# Mutating a nanobody against 6-carboxy-5,6,7,8-tetrahydropterin synthase

Target, bacterial 6-carboxy-5,6,7,8-tetrahydropterin synthase: MYTVSKTFSFCYGHRLVGDHTKCRHLHGHTAKVTISLRQEKLDEKGMVVHFAKLKETIGKWIDDEIDHTMLLSENDPIKEMLAKSGERFLLLPFSPTAENLARYIFEKTKEFGFPVEQVELWESENAKAMYSI

Starting nanobody: EVQLVESGGGLVQAGGSLRLFCAASGFTVSNYLTAWLRQAPGKRREWVAMILRSGSTIYADSVKDRFTISRDNAKNTVSLQMNSLKPEDTAIYFCAANKNDTVPRNDGYQHWGQGTQVTVSS

Here is the predicted structure of the unmutated complex.
């Protein structure tokens, strides 16, 4: 089995509705996400995938949808205030935890047709969440 | 060539109703989030209602329970039913659309209609 990985950097804001810590308040992270692909056979050029393809698809999607964006649960009541203020945000059908965001990026990478094995999301240099097969 | 064409604006007495339509061509409305925004004279353009790609809707507090946004995928249109109209609802109403799931800033929509005037007399 062959495995290749690519890392993207981005930043986002969020809050965890109902949490009893400071995470219940709006805050942000400068994050890194590492996407690992796994495949039994290489293509005719000896690759799992050309890394430019990842940049052009999932990388661009991260830049267009996630980067510099407030990530909210769809049930978060602050969405109306953000919309009223004309702010940029994305509603998600889950709590925007690092764990759920790692899974979200995993599923999006899979939708682009890549043989994704693992997504690892670092919220800081010392904390990560991972979603894998 | 992507186009949004608004219709249904006009003059109405306070307490009356209007239905605005936004006809889309060059793209499929179910693949875009769509919003209605309005601009009264001398004011900033403000968001009124939106319908997300998922079909979920969000309303400004000032219009909640009076306005309904809906999408007709077969006709490739988005509409805004406006009930219990007030003089404060007087504005140019714009239909705007964005390809992404992420809600843009009010001036960041990719496609805009020409605007349709709604005037509510007392």

Residues are numbered sequentially along each chain, not by an antibody scheme. All structures and outcomes were predicted, and none was tested experimentally.

The target site combined a strand (R88, F89, L90, L91) with nearby helices and loops rich in charged residues. The nanobody's CDR3 met target E65, R88 and F89, while CDR2 lay against E80 and L91. Framework W47 rested on target A83 and K84.

## Round 1: T34→I and D101→P

T34→I in CDR1 and D101→P in CDR3 together greatly underperformed the starting design in silico. T34 had made no steady contact, but the D101 backbone had hydrogen-bonded to target E65. The mutant could not be placed reliably. Proline lacks a backbone NH, a plausible cause, though T34→I may also have contributed.

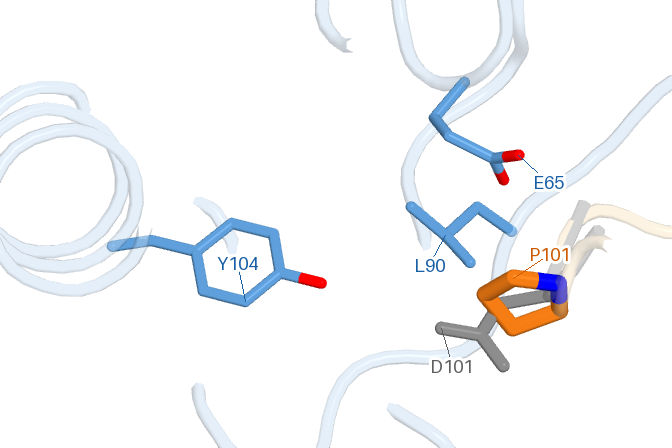
D101→P with target E65, L90 and Y104, showing the old side chain in gray, the new in orange and target residues in blue. These views use one predicted model apiece and draw its polar contacts as dashes; the text follows the consensus of the predictions, so the two can differ.

## Round 2: P104→G

P104→G in CDR3 was predicted to be strongly deleterious. The proline had only grazed target E87, yet no convincing binding pose emerged without it. Its rigid ring may have held the loop in a shape that flexible glycine could not maintain.

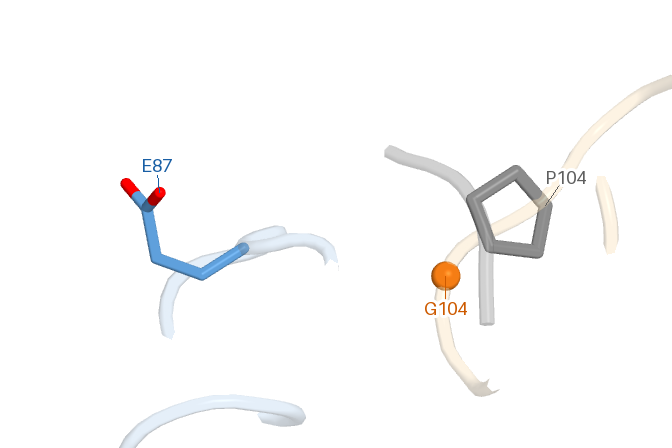
P104→G beside target E87.

## Round 3: S56→I and N100→A

S56→I in CDR2 and N100→A in CDR3 came out ahead in the prediction, giving a new running best. S56 had lacked a steady partner, whereas isoleucine lay against target E74 and L91. Alanine reduced position 100's contact with target E65 to a light touch. Added nonpolar contact may have helped, but neither mutation was tested alone.

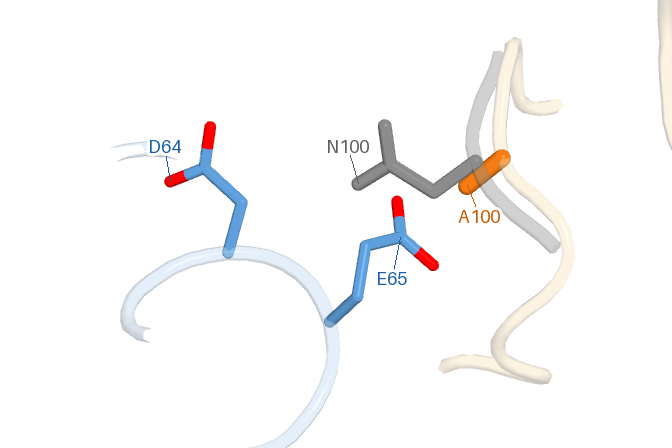
N100→A near target D64 and E65.

## Round 4: I58→M and V103→L

I58→M in CDR2 with V103→L in CDR3 was predicted to destabilize the complex severely, and both were discarded. I58 had rested against target K79, E80 and F89, while V103 had met F89 through packing and a backbone hydrogen bond. The mutant gave no reliable pose from which to tell the two effects apart.

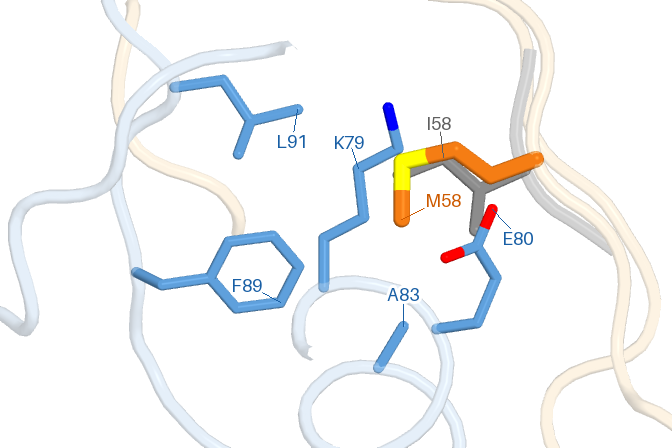
I58→M among target K79, E80 and F89.

## Round 5: D101→G and T102→R

With D101→G and T102→R in CDR3, the nanobody was predicted to bind more weakly than the running best. Glycine made a backbone hydrogen bond to target E65, which D101 had only brushed. Arginine reached target T69 and the backbones of D63, D64 and D67, but lost threonine's side-chain hydrogen bonds to E65 and brought positive charge near target R88. The new bonds may not have repaid those costs.

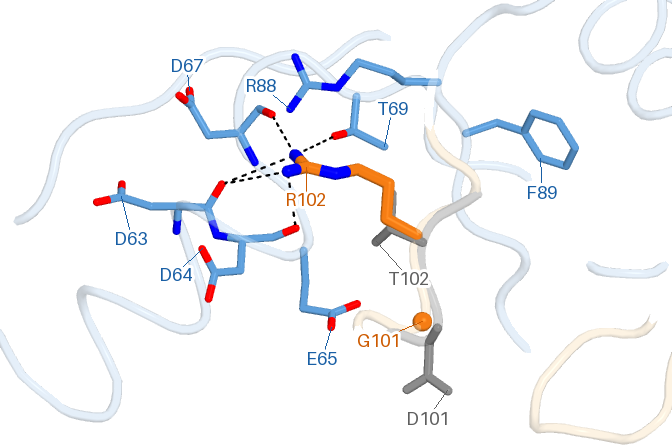
T102→R and D101→G with target D64, E65, T69 and R88.

## Round 6: N106→I and G108→E

The CDR3 pair N106→I and G108→E outperformed the running best in silico and was kept. N106 had skimmed target A83 and G86, whereas I106 settled against G86 and formed a backbone-to-backbone hydrogen bond with it. Position 108 had no steady contact before or after. Branched isoleucine may have favored a suitable backbone shape, though the gain belonged to the pair.

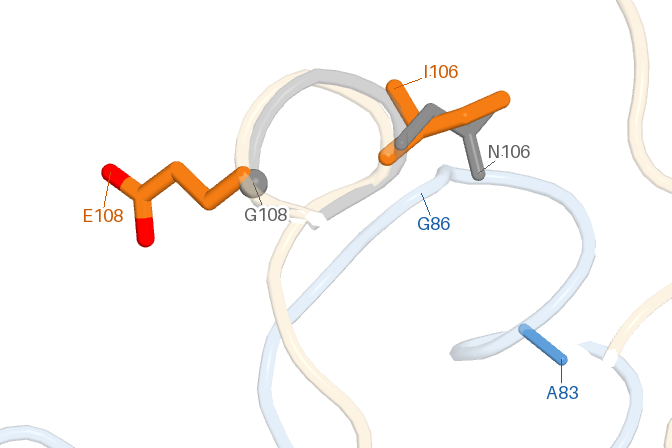
N106→I and G108→E with target A83 and G86.

## Round 7: D101→S and E108→G

D101→S and the reversion E108→G, both in CDR3, came out behind in the prediction and were dropped. Serine preserved the backbone hydrogen bond to target E65, and position 108 still had no steady partner. The contacts did not explain the decline.

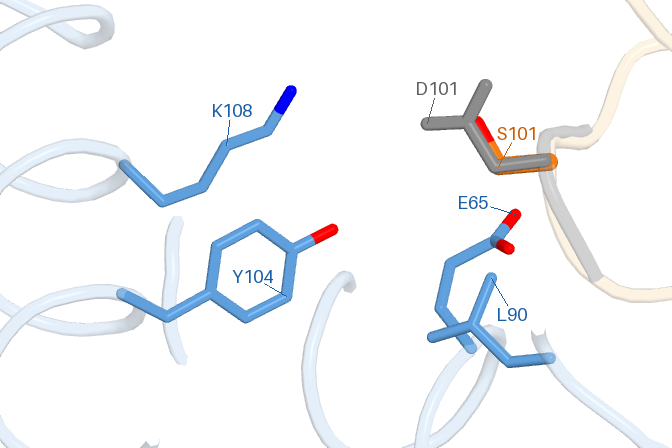
D101→S near target E65, L90, Y104 and K108.

## Round 8: I56→S and T102→R

Combining I56→S in CDR2 with T102→R in CDR3 was predicted to weaken binding greatly. Serine gained a hydrogen bond to target E74 but lost contact with L91. Arginine again gave up threonine's side-chain bonds to target E65 and approached R88. Binder I106 also left target G86, and binder R53 neared target K108, suggesting a disturbance across both loops.

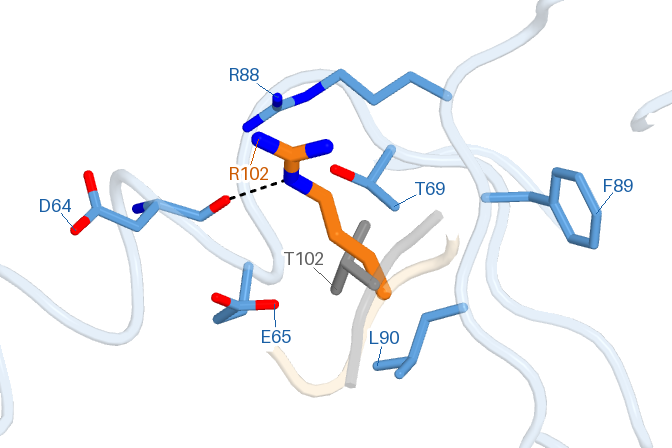
T102→R with target D64, E65, R88 and L90.

## Round 9: I58→L

I58→L in CDR2 was predicted to be beneficial and joined the running best. Leucine touched the same target residues as isoleucine: K79, E80 and F89. The two isomers branch at different carbons, so a better fit against the aromatic ring and the charged residues' carbon chains was plausible, though the contacts alone did not show it.

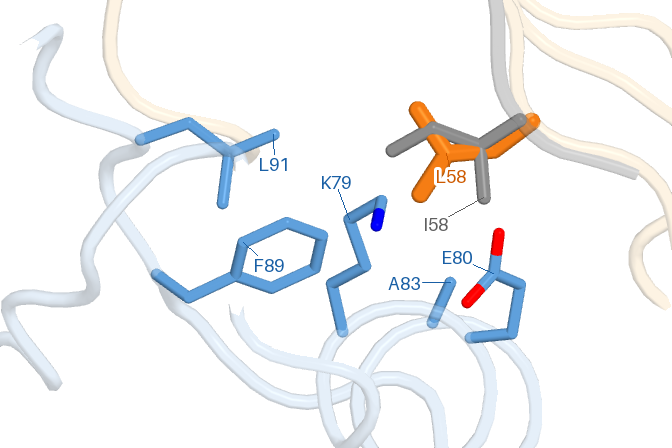
I58→L among target K79, E80 and F89.

## Round 10: I56→R and L58→F

The CDR2 mutations I56→R and L58→F fell far behind the running best in the prediction. Arginine replaced packing against target E74 with a salt bridge, while phenylalanine left target K79, E80 and F89 for E74 and L91. Binder W47, L52 and T102 lost their respective contacts with target K84, L91 and L90, and binder D61 approached the like-charged target E80. The ring may have been too bulky for leucine's place.

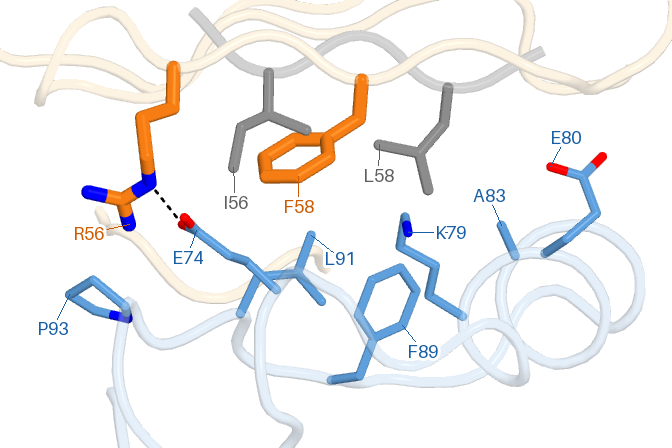
L58→F and I56→R with target E74, K79, E80, F89 and L91.

## Round 11: I56→S and L58→Y

I56→S with L58→Y in CDR2 underperformed by a wide margin in silico. Serine lost the contact with target E74. Tyrosine hydrogen-bonded to E74 and lay against L91, abandoning leucine's partners. Binder W47, L52 and T102 lost the same contacts as with phenylalanine. This repetition pointed to aromatic bulk at 58, although position 56 changed both times.

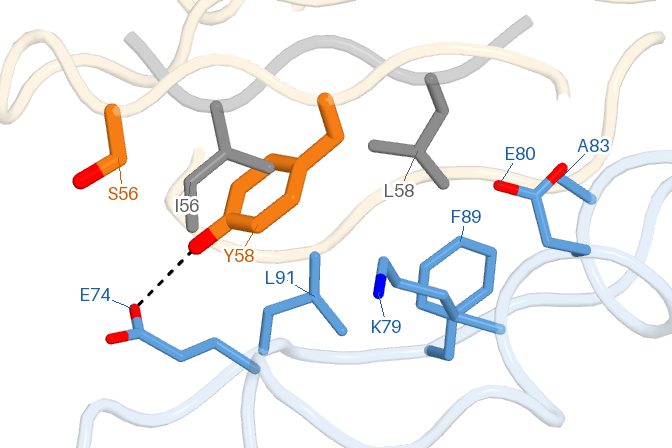
L58→Y and I56→S with target E74, K79, E80, F89 and L91.

## Round 12: T102→N

T102→N in CDR3 was predicted to destabilize the complex and was not retained. Asparagine added a hydrogen bond to the target D64 backbone, but lost threonine's side-chain bond to the E65 side chain and its contact with R88. Threonine's compact pairing of hydroxyl and methyl groups apparently suited this spot better.

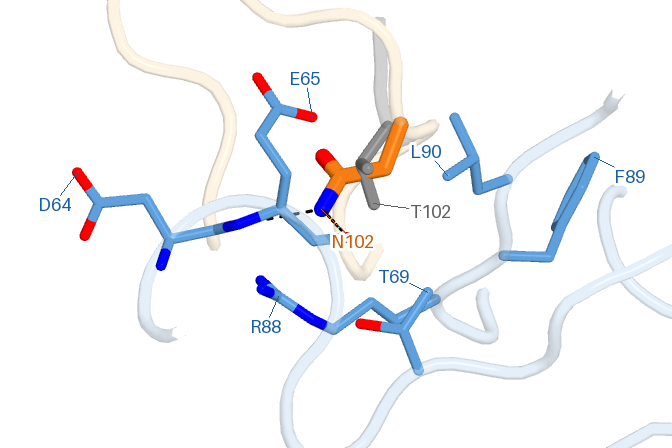
T102→N near target D64, E65, R88 and L90.

## Round 13: T102→R

On its own, T102→R in CDR3 was predicted to be strongly deleterious. Arginine exchanged threonine's side-chain bonds to target E65 for a bond to the D64 backbone and sat near positively charged R88. Binder I106 lost its packing against target G86, and a new salt bridge from binder E108 to target R88 did not rescue the design. Lost hydrogen bonds and charge repulsion were likely causes.

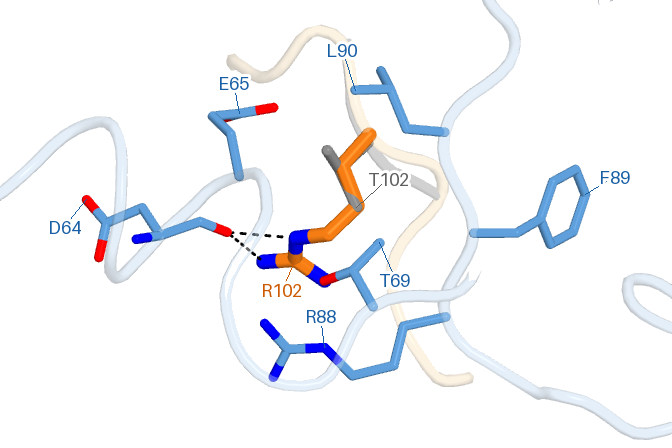
T102→R beside target D64, E65, R88 and L90.

## Round 14: S54→N

S54→N in CDR2 was predicted to be neutral, so the running best kept serine. S54 had made no steady contact, and asparagine only brushed target E74, probably too lightly to matter.

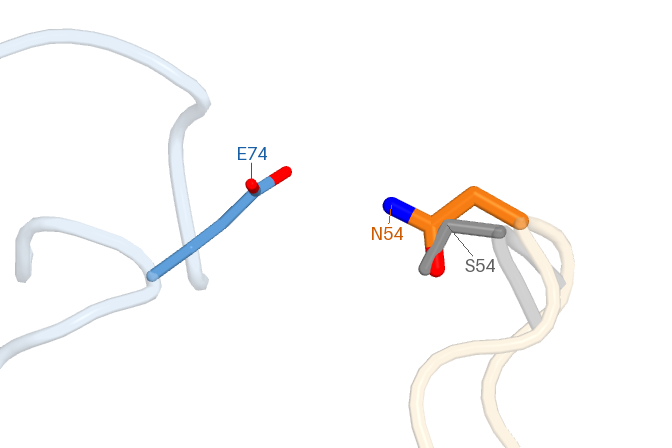
S54→N near target E74.

## Round 15: V103→L

V103→L alone greatly underperformed in silico. This CDR3 valine had nestled against target F89 and hydrogen-bonded to its backbone, but with leucine no dependable pose was found. Backbone pairing holds chains close together, perhaps leaving no room for a longer side chain. This mutation could have accounted for round 4, leaving the effect of I58→M unknown.

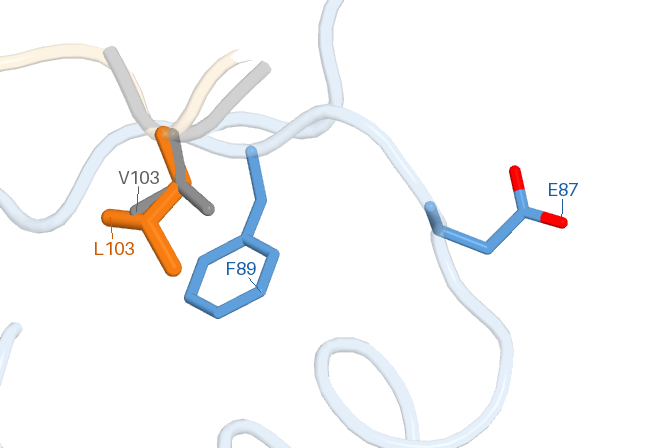
V103→L with target E87 and F89.

## Round 16: L52→W

The CDR2 mutant L52→W was predicted to bind much more weakly. Tryptophan kept leucine's contact with target L91 and added F89, but binder L58 lost F89 and binder I56 lost target E74. Binder D61 also neared target E80. The large ring seemed to gain its contact by displacing its neighbors.

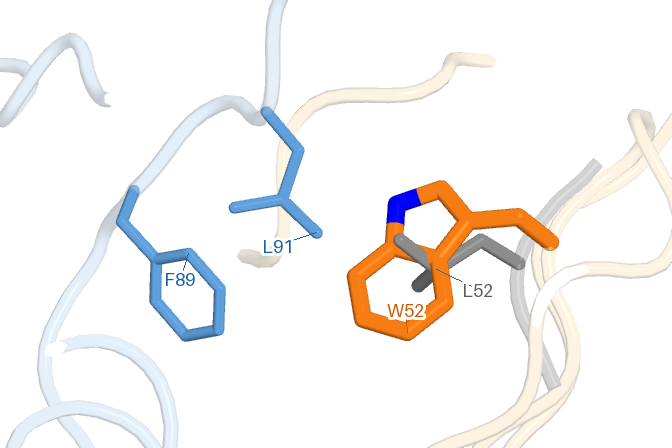
L52→W beside target F89 and L91.

## Round 17: V103→G and R105→N

V103→G and R105→N in CDR3 came out far behind in the prediction. Glycine kept the backbone bond to target F89 but had no side chain to lay against it. Asparagine touched target G86 in place of arginine's salt bridge to E87. Binder I106 lost its backbone bond to target G86, and binder T102 lost target L90. Either mutation could have loosened the loop.

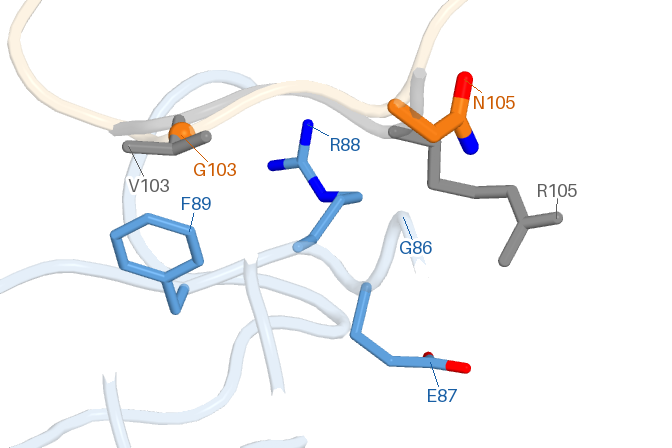
V103→G and R105→N with target G86, E87, R88 and F89.

## Round 18: L58→E

L58→E in CDR2 was predicted to destabilize the complex sharply and was discarded. Glutamate formed a salt bridge with target K79 and touched L91, but lost leucine's contacts with E80 and F89. Binder W47 lost target K84, and binder D61 approached target E80. A charge pair appeared to be a poor substitute for nonpolar fit here.

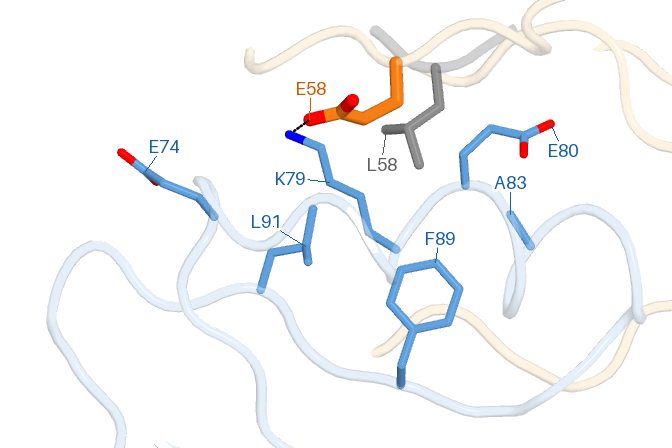
L58→E among target K79, E80, F89 and L91.

## The final design

The overall best design, reached in round 9, carried S56→I, I58→L, N100→A, N106→I and G108→E. It far outperformed the starting nanobody in silico, and its interface was predicted with confidence.

Final nanobody: EVQLVESGGGLVQAGGSLRLFCAASGFTVSNYLTAWLRQAPGKRREWVAMILRSGITLYADSVKDRFTISRDNAKNTVSLQMNSLKPEDTAIYFCAANKADTVPRIDEYQHWGQGTQVTVSS

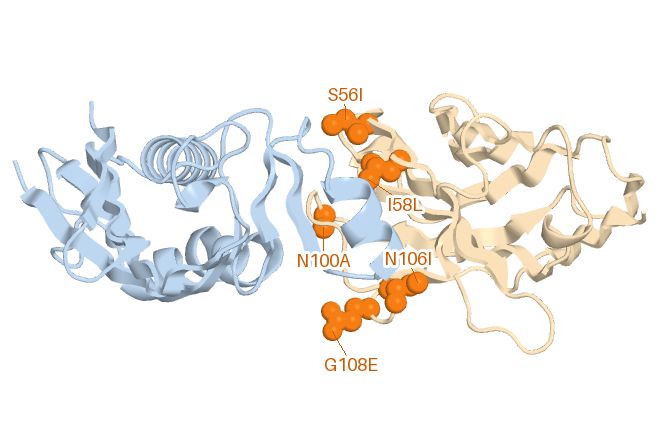
The whole final complex, with the target in pale blue, the binder in pale orange and side chains that differ from the start as orange spheres.

## What this target wants from a binder

The predictions favored a CDR3 that followed the target's backbone, with binder V103 hydrogen-bonded to target F89 and binder I106 to target G86. Position 103 suited a small, branched hydrophobic side chain. Position 102 suited threonine, whose hydroxyl engaged target E65 alongside the binder's D101 backbone. Binder R105 supplied a positive partner for target E87, though its value was never isolated.

In CDR2, the predictions favored medium-sized aliphatic side chains: L52 against target L91, I56 against target E74, and L58 against target K79, E80 and F89. Framework W47 completed the surface at target A83 and K84.

They disfavored arginine or asparagine at binder position 102, leucine at 103, glycine at 104, tryptophan at 52, and glutamate or, probably, aromatic rings at 58. New salt bridges and hydrogen bonds did not pay off in these models when they came at the expense of the existing fit.